Scientist: What surface does the binder cover on this PCI domain-containing protein from Mesangiospermae?

Target: MTDIDPSVYASYYWVSSQYHKFRQEFADFYRSALLYLAYTSVASLSESFKLDLAFDLSLSALLGDNIYNFGELLAHPIITSLLGTRVEWLYHILQAFNSGDLARYQELCHVHNAALRAQPALVENEKKLSEKINILCLMEIIFSRPSEDRTIPLKVIAERTKLPIEDVEHLLMKSLSVHLIEGTIDQVEGTVHVSWVQPRVLGIPQIKSLRDRLDNWVGKVQTAWLSIEAETPDLVAA

Starting binder, a 70-residue minibinder: SMSLKEIVKELAEELIQIIEDDKDYFSQDNLRDFLSEAHQRKEAIDNTDDDEELKKILIGLVRLQRRVAQ

Colleague: A mostly helical surface, mixing aromatic, aliphatic and charged side chains. Every structure and effect on binding here is computed, not measured.

Scientist: Would you expect the binder substitutions leucine 4 to isoleucine and valine 62 to alanine to help engagement?

Colleague: No, predicted engagement seems unaffected, so the start remains the reference, our best so far. It lacks a reliable pose. In the variant, Ile4 in helix 1 rests against the target's Ser227, Ile228 and Glu231, while Ala62 in helix 3 grazes its Trp217.

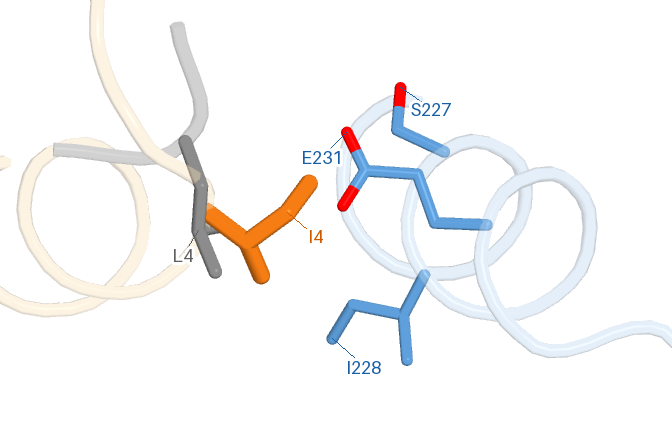
Leucine 4 to isoleucine, with the old side chain gray, the new one orange and target Ser227, Ile228 and Glu231 blue. The close-ups each come from a single predicted structure, whose polar contacts are dashed; only those that persist from model to model count as bonds in the text.

Scientist: Do isoleucine 18 to aspartate and lysine 55 to tryptophan make it bind better?

Colleague: No, it is predicted to bind worse. Helix 1 trades a hydrophobic residue for a charge and helix 3 does the reverse, but neither design docks convincingly, so contacts offer no explanation.

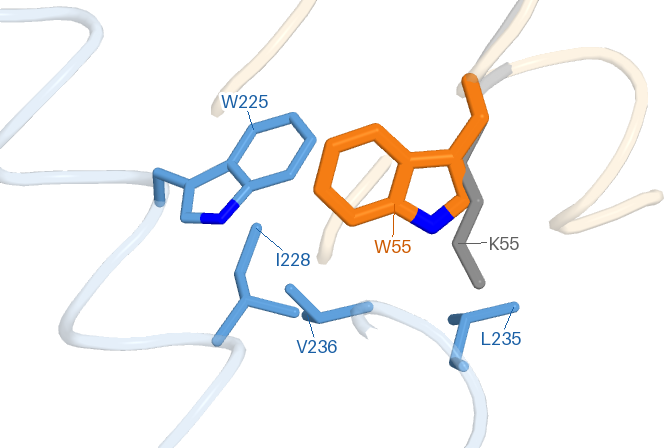
Lysine 55 to tryptophan near target Trp225 and Ile228, with the old binder overlaid on the new pose.

Scientist: What happens with glutamate 14 to tyrosine and phenylalanine 26 to isoleucine?

Colleague: Predicted binding deteriorates. Helix 1 gains an aromatic ring and the following loop loses one, again without a dependable pose to interpret.

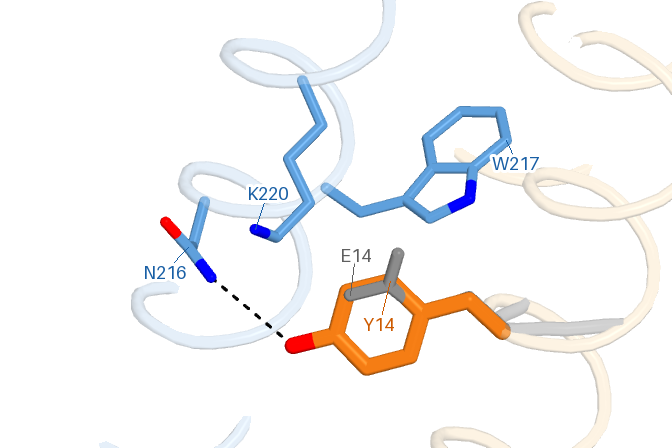
Glutamate 14 to tyrosine near target Asn216, Trp217 and Lys220, with the old binder overlaid on the new pose.

Scientist: Alanine 69 to glycine would impair recognition. True?

Colleague: Not true; predicted recognition stays steady. Removing this methyl group near the end of helix 3 leaves the binder's placement unresolved.

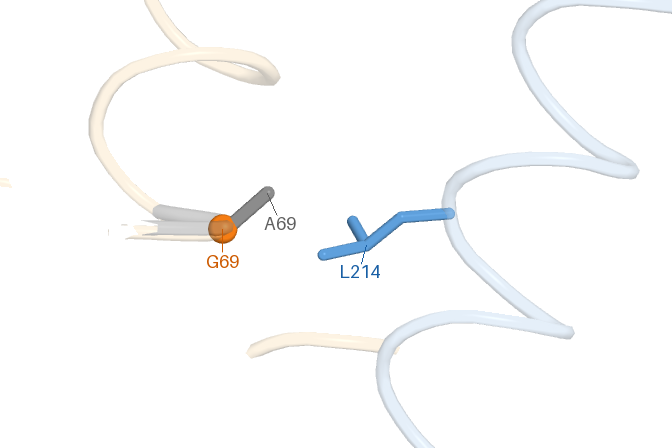
Alanine 69 to glycine near target Leu214, with the old binder overlaid on the new pose.

Scientist: With leucine 11 to phenylalanine and isoleucine 18 to aspartate, both in helix 1, is it less sticky?

Colleague: Yes, less sticky in the prediction, and still without a settled pose. Both rounds with Asp18 fare worse, though neither isolates it.

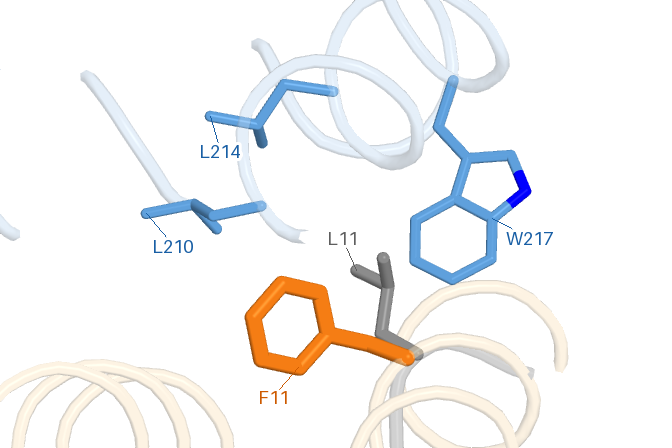
Leucine 11 to phenylalanine near target Leu210, Leu214 and Trp217, with the old binder overlaid on the new pose.

Scientist: Verdict on lysine 23 to tyrosine?

Colleague: Strongly beneficial for predicted binding, making this the reference. The binder now docks confidently, with Tyr23 in helix 1 against the target's Tyr30, Arg31, Leu34 and Leu35. A ring probably suits that largely hydrophobic patch better than lysine, whose charge could also repel Arg31.

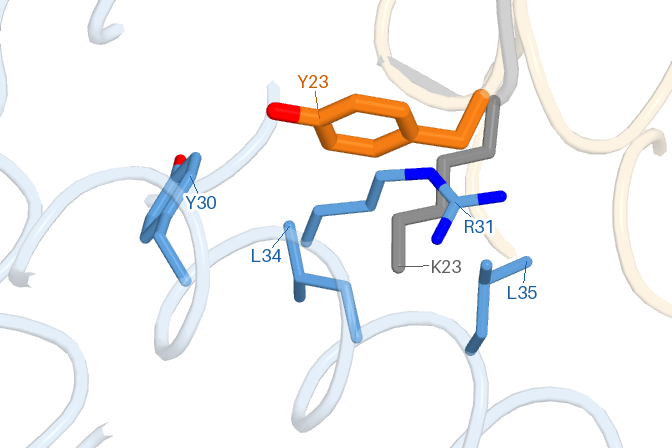
Lysine 23 to tyrosine near target Tyr30, Arg31, Leu34 and Leu35, with the old binder overlaid on the new pose.

Scientist: Should isoleucine 7 to threonine and aspartate 46 to glutamate help engagement?

Colleague: Yes, they are predicted to help, and both are kept. Position 7 in helix 1 only brushes target Ala224 either way, and position 46 in helix 2 has no lasting contact. Binder Glu43 no longer sits close to target Asp3, which may relieve repulsion.

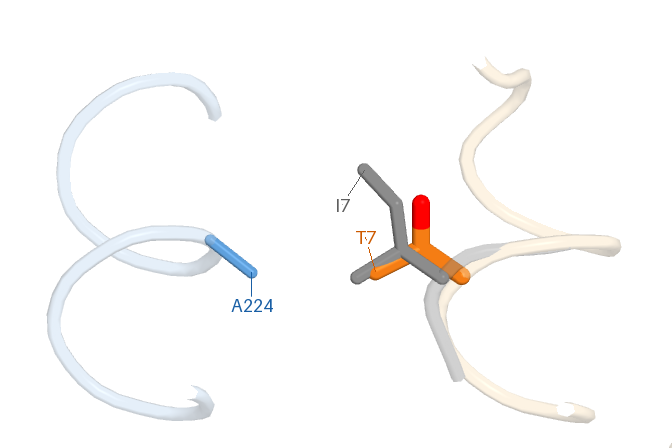
Isoleucine 7 to threonine beside target Ala224.

Scientist: Do glutamine 28 to leucine and arginine 32 to leucine improve binding?

Colleague: No, predicted binding is far worse, and the pose becomes uncertain. In the reference's helix 2, Gln28 hydrogen-bonds to target His76, and Arg32 to the backbone of target Leu37 and Thr40. Leucine side chains cannot make those bonds, a plausible cause.

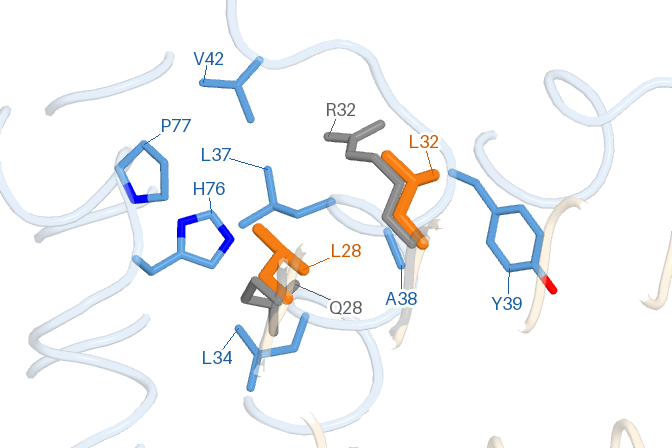
Glutamine 28 and arginine 32 to leucine near target Leu37, Ala38 and His76.

Scientist: What happens with glutamate 20 to tyrosine and leucine 58 to methionine?

Colleague: Modelled binding deteriorates sharply, with no trustworthy pose left. The reference's Glu20 in helix 1 hydrogen-bonds to target Tyr13 and Tyr39, and its Leu58 in helix 3 nestles against target Val221 and Trp225. A bulky ring may not fit where the carboxylate does, but methionine could also contribute.

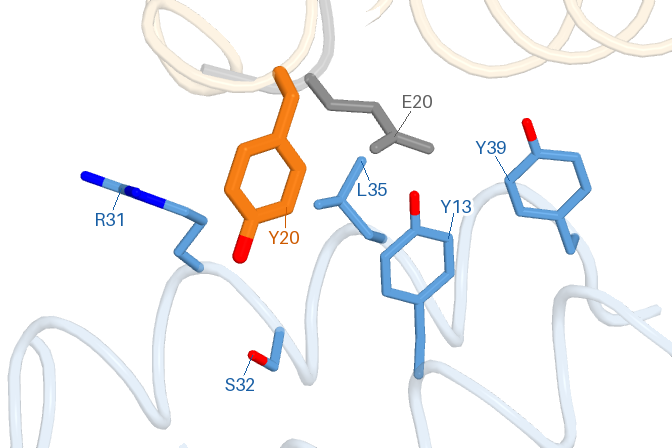
Glutamate 20 to tyrosine near target Tyr13, Leu35 and Tyr39.

Scientist: Asparagine 47 to serine would impair recognition. True?

Colleague: Not true; computed recognition holds steady, and the reference stands. Neither side chain at this helix 2 position keeps contact with the target.

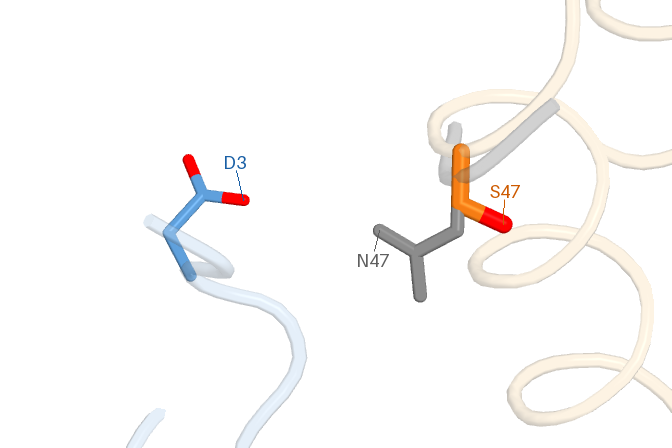
Asparagine 47 to serine, shown with target Asp3.

Scientist: Is it less sticky with leucine 35 to alanine and arginine 66 to glutamine?

Colleague: Yes, it is predicted to be much less sticky, and the docking turns unreliable. The reference's Leu35 in helix 2 leans on target Tyr39, while its Arg66 in helix 3 has no persistent contact. Lost hydrophobic bulk at 35 is the likelier cause, though unproven.

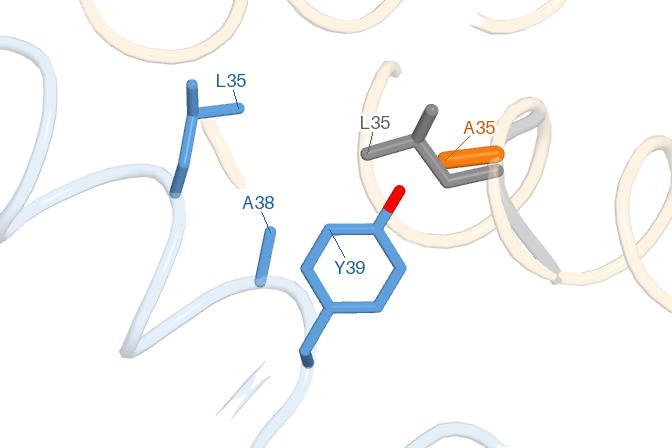
Leucine 35 to alanine near target Leu35, Ala38 and Tyr39, with the variant overlaid on the earlier pose.

Scientist: Verdict on aspartate 22 to asparagine with lysine 42 to arginine?

Colleague: Beneficial in the model, so this becomes the reference. In helix 1, Asn22 keeps the contact with target Leu210 but gives up aspartate's salt bridge to target Arg213. In helix 2, Arg42 hydrogen-bonds to target Tyr9, which lysine only skims. Arginine's reach may help, but the credit belongs to the pair.

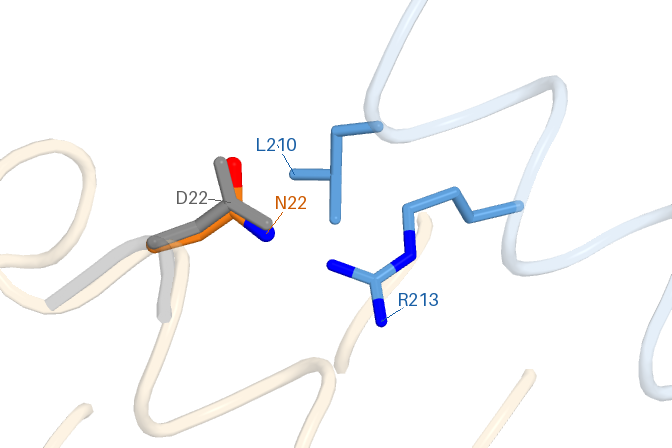
Aspartate 22 to asparagine beside target Leu210 and Arg213.

Scientist: Would you expect glutamate 43 to serine and glutamine 65 to glutamate to help?

Colleague: No, predicted engagement is about the same, so neither is kept. Position 43 in helix 2 stays at the fringe of the target's N-terminus. In helix 3, Glu65 lies against target Leu214, Trp217 and Val218 as glutamine does, suggesting shape matters more than charge there.

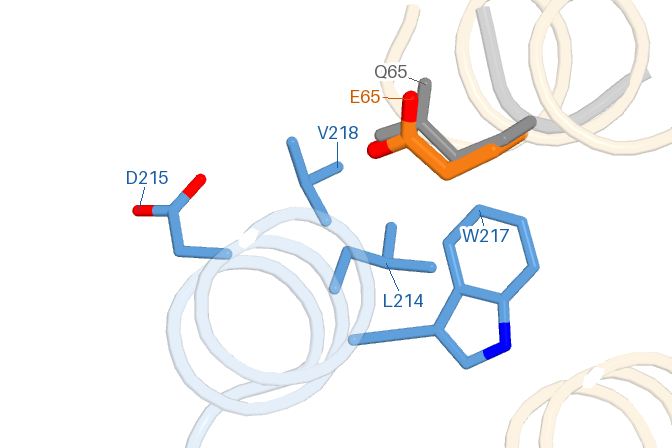
Glutamine 65 to glutamate beside target Leu214, Trp217 and Val218.

Scientist: Does it bind better with phenylalanine 26 to arginine and arginine 32 to isoleucine?

Colleague: No, far worse by prediction, and the pose shifts. Loop residue 26 leaves target Leu210 for Gly71 and Glu72. Ile32 contacts target Ala38 and Tyr39 but lacks arginine's bonds to the Leu37 and Thr40 backbone. Binder Tyr23 also loses target Tyr30 and Arg31, and binder Asp24 approaches the like-charged Glu72. Either substitution could drive this.

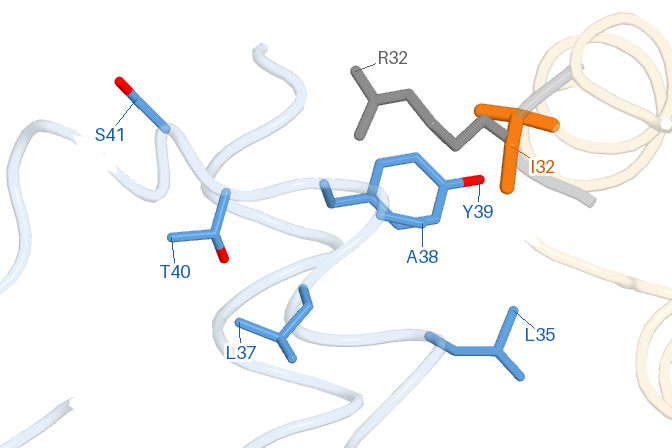
Arginine 32 to isoleucine near target Leu37, Ala38, Tyr39 and Thr40.

Scientist: What happens with tyrosine 25 to leucine and glutamine 28 to tyrosine?

Colleague: Predicted binding improves, and both join the reference. Leu25 in helix 1 retains target Ile207 and Leu210, exchanging Leu202 for Gln206, to which binder Asn22 now hydrogen-bonds. Tyr28 loses glutamine's hydrogen bond to target His76 but keeps one to the Leu37 backbone, and covers Leu37 and Val42 as well as His76 and Pro77. Unlike leucine, tyrosine offers both a broad surface and a hydrogen-bond donor, which may suit this site.

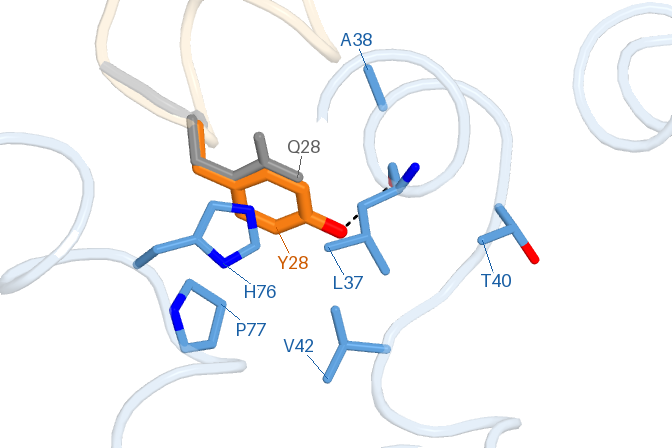
Glutamine 28 to tyrosine beside target Leu37, Val42, His76 and Pro77.

Scientist: Leucine 35 to lysine would impair recognition. True?

Colleague: True, predicted recognition is severely impaired. Lys35 loses leucine's contact with target Tyr39, and binder Glu20 loses its hydrogen bond to that tyrosine and its packing with target Tyr13 and Leu35. New contacts from binder Lys55 to target Thr232 and Leu235 don't compensate. Together with the alanine round, this suggests position 35 needs hydrophobic bulk.

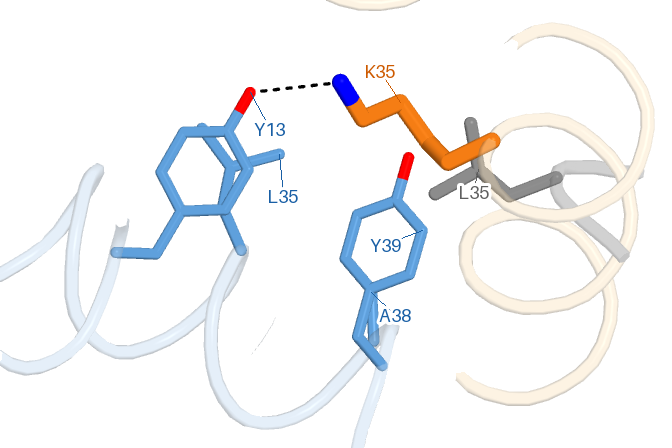
Leucine 35 to lysine near target Tyr13, Leu35, Ala38 and Tyr39.

Scientist: Is it less sticky with tyrosine 23 to tryptophan and glutamate 52 to asparagine?

Colleague: Yes, it is predicted to be less sticky. Trp23 touches the same target residues as tyrosine, and position 52 in helix 3 has no stable contact either way. Binder Asn22 loses its bond to target Gln206, perhaps because the larger ring nudges the helix, though the substitutions aren't tested separately.

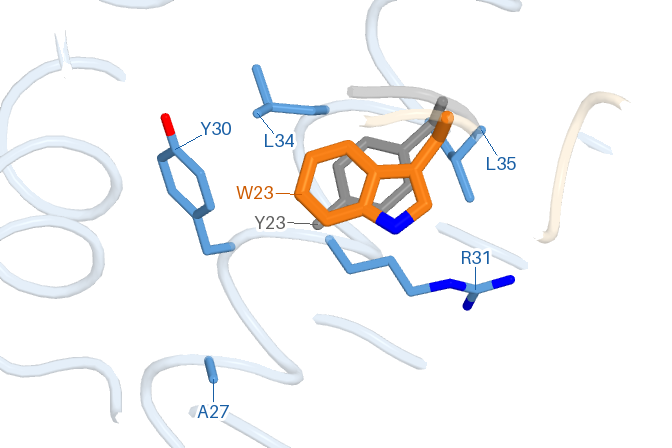
Tyrosine 23 to tryptophan beside target Tyr30, Arg31, Leu34 and Leu35.

Scientist: Which design is best overall?

Colleague: The one carrying Thr7, Asn22, Tyr23, Leu25, Tyr28, Arg42 and Glu46, with a confident interface and far better predicted binding than the start.

Final binder: SMSLKETVKELAEELIQIIEDNYDLFSYDNLRDFLSEAHQRREAIENTDDDEELKKILIGLVRLQRRVAQ

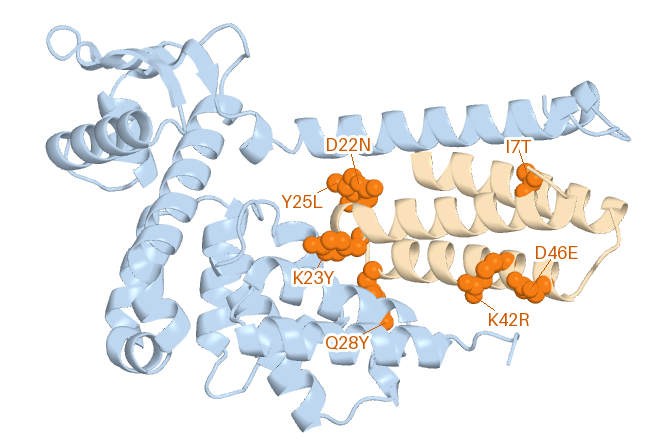
The final complex, with the target pale blue, the binder pale orange and side chains differing from the start as orange spheres.

Scientist: So what does this target want from a binder?

Colleague: The predictions most clearly favor tyrosine at binder position 23, against target Tyr30, Arg31, Leu34 and Leu35, and leucine at 35, against target Tyr39. With evidence only from paired substitutions, they favor Tyr28 near target His76, Leu25 and Asn22 by target Gln206 and Leu210, and hydrogen-bonding side chains at Glu20, Arg32 and Arg42.

In the final model, the binder's hydrophobic Leu11, Leu15, Ile18, Leu58, Ile59, Leu61 and Val62 cover the target stretch bearing Trp217, Val221 and Trp225. Binder Glu14 pairs with target Lys220, and binder Asp21 with target Arg31 and Arg213.

The predictions argue against lysine at 23 or 35. More tentatively, they disfavor alanine at 35, aspartate at 18, arginine at 26, larger rings at 20 or 23, and purely aliphatic side chains at 28 or 32.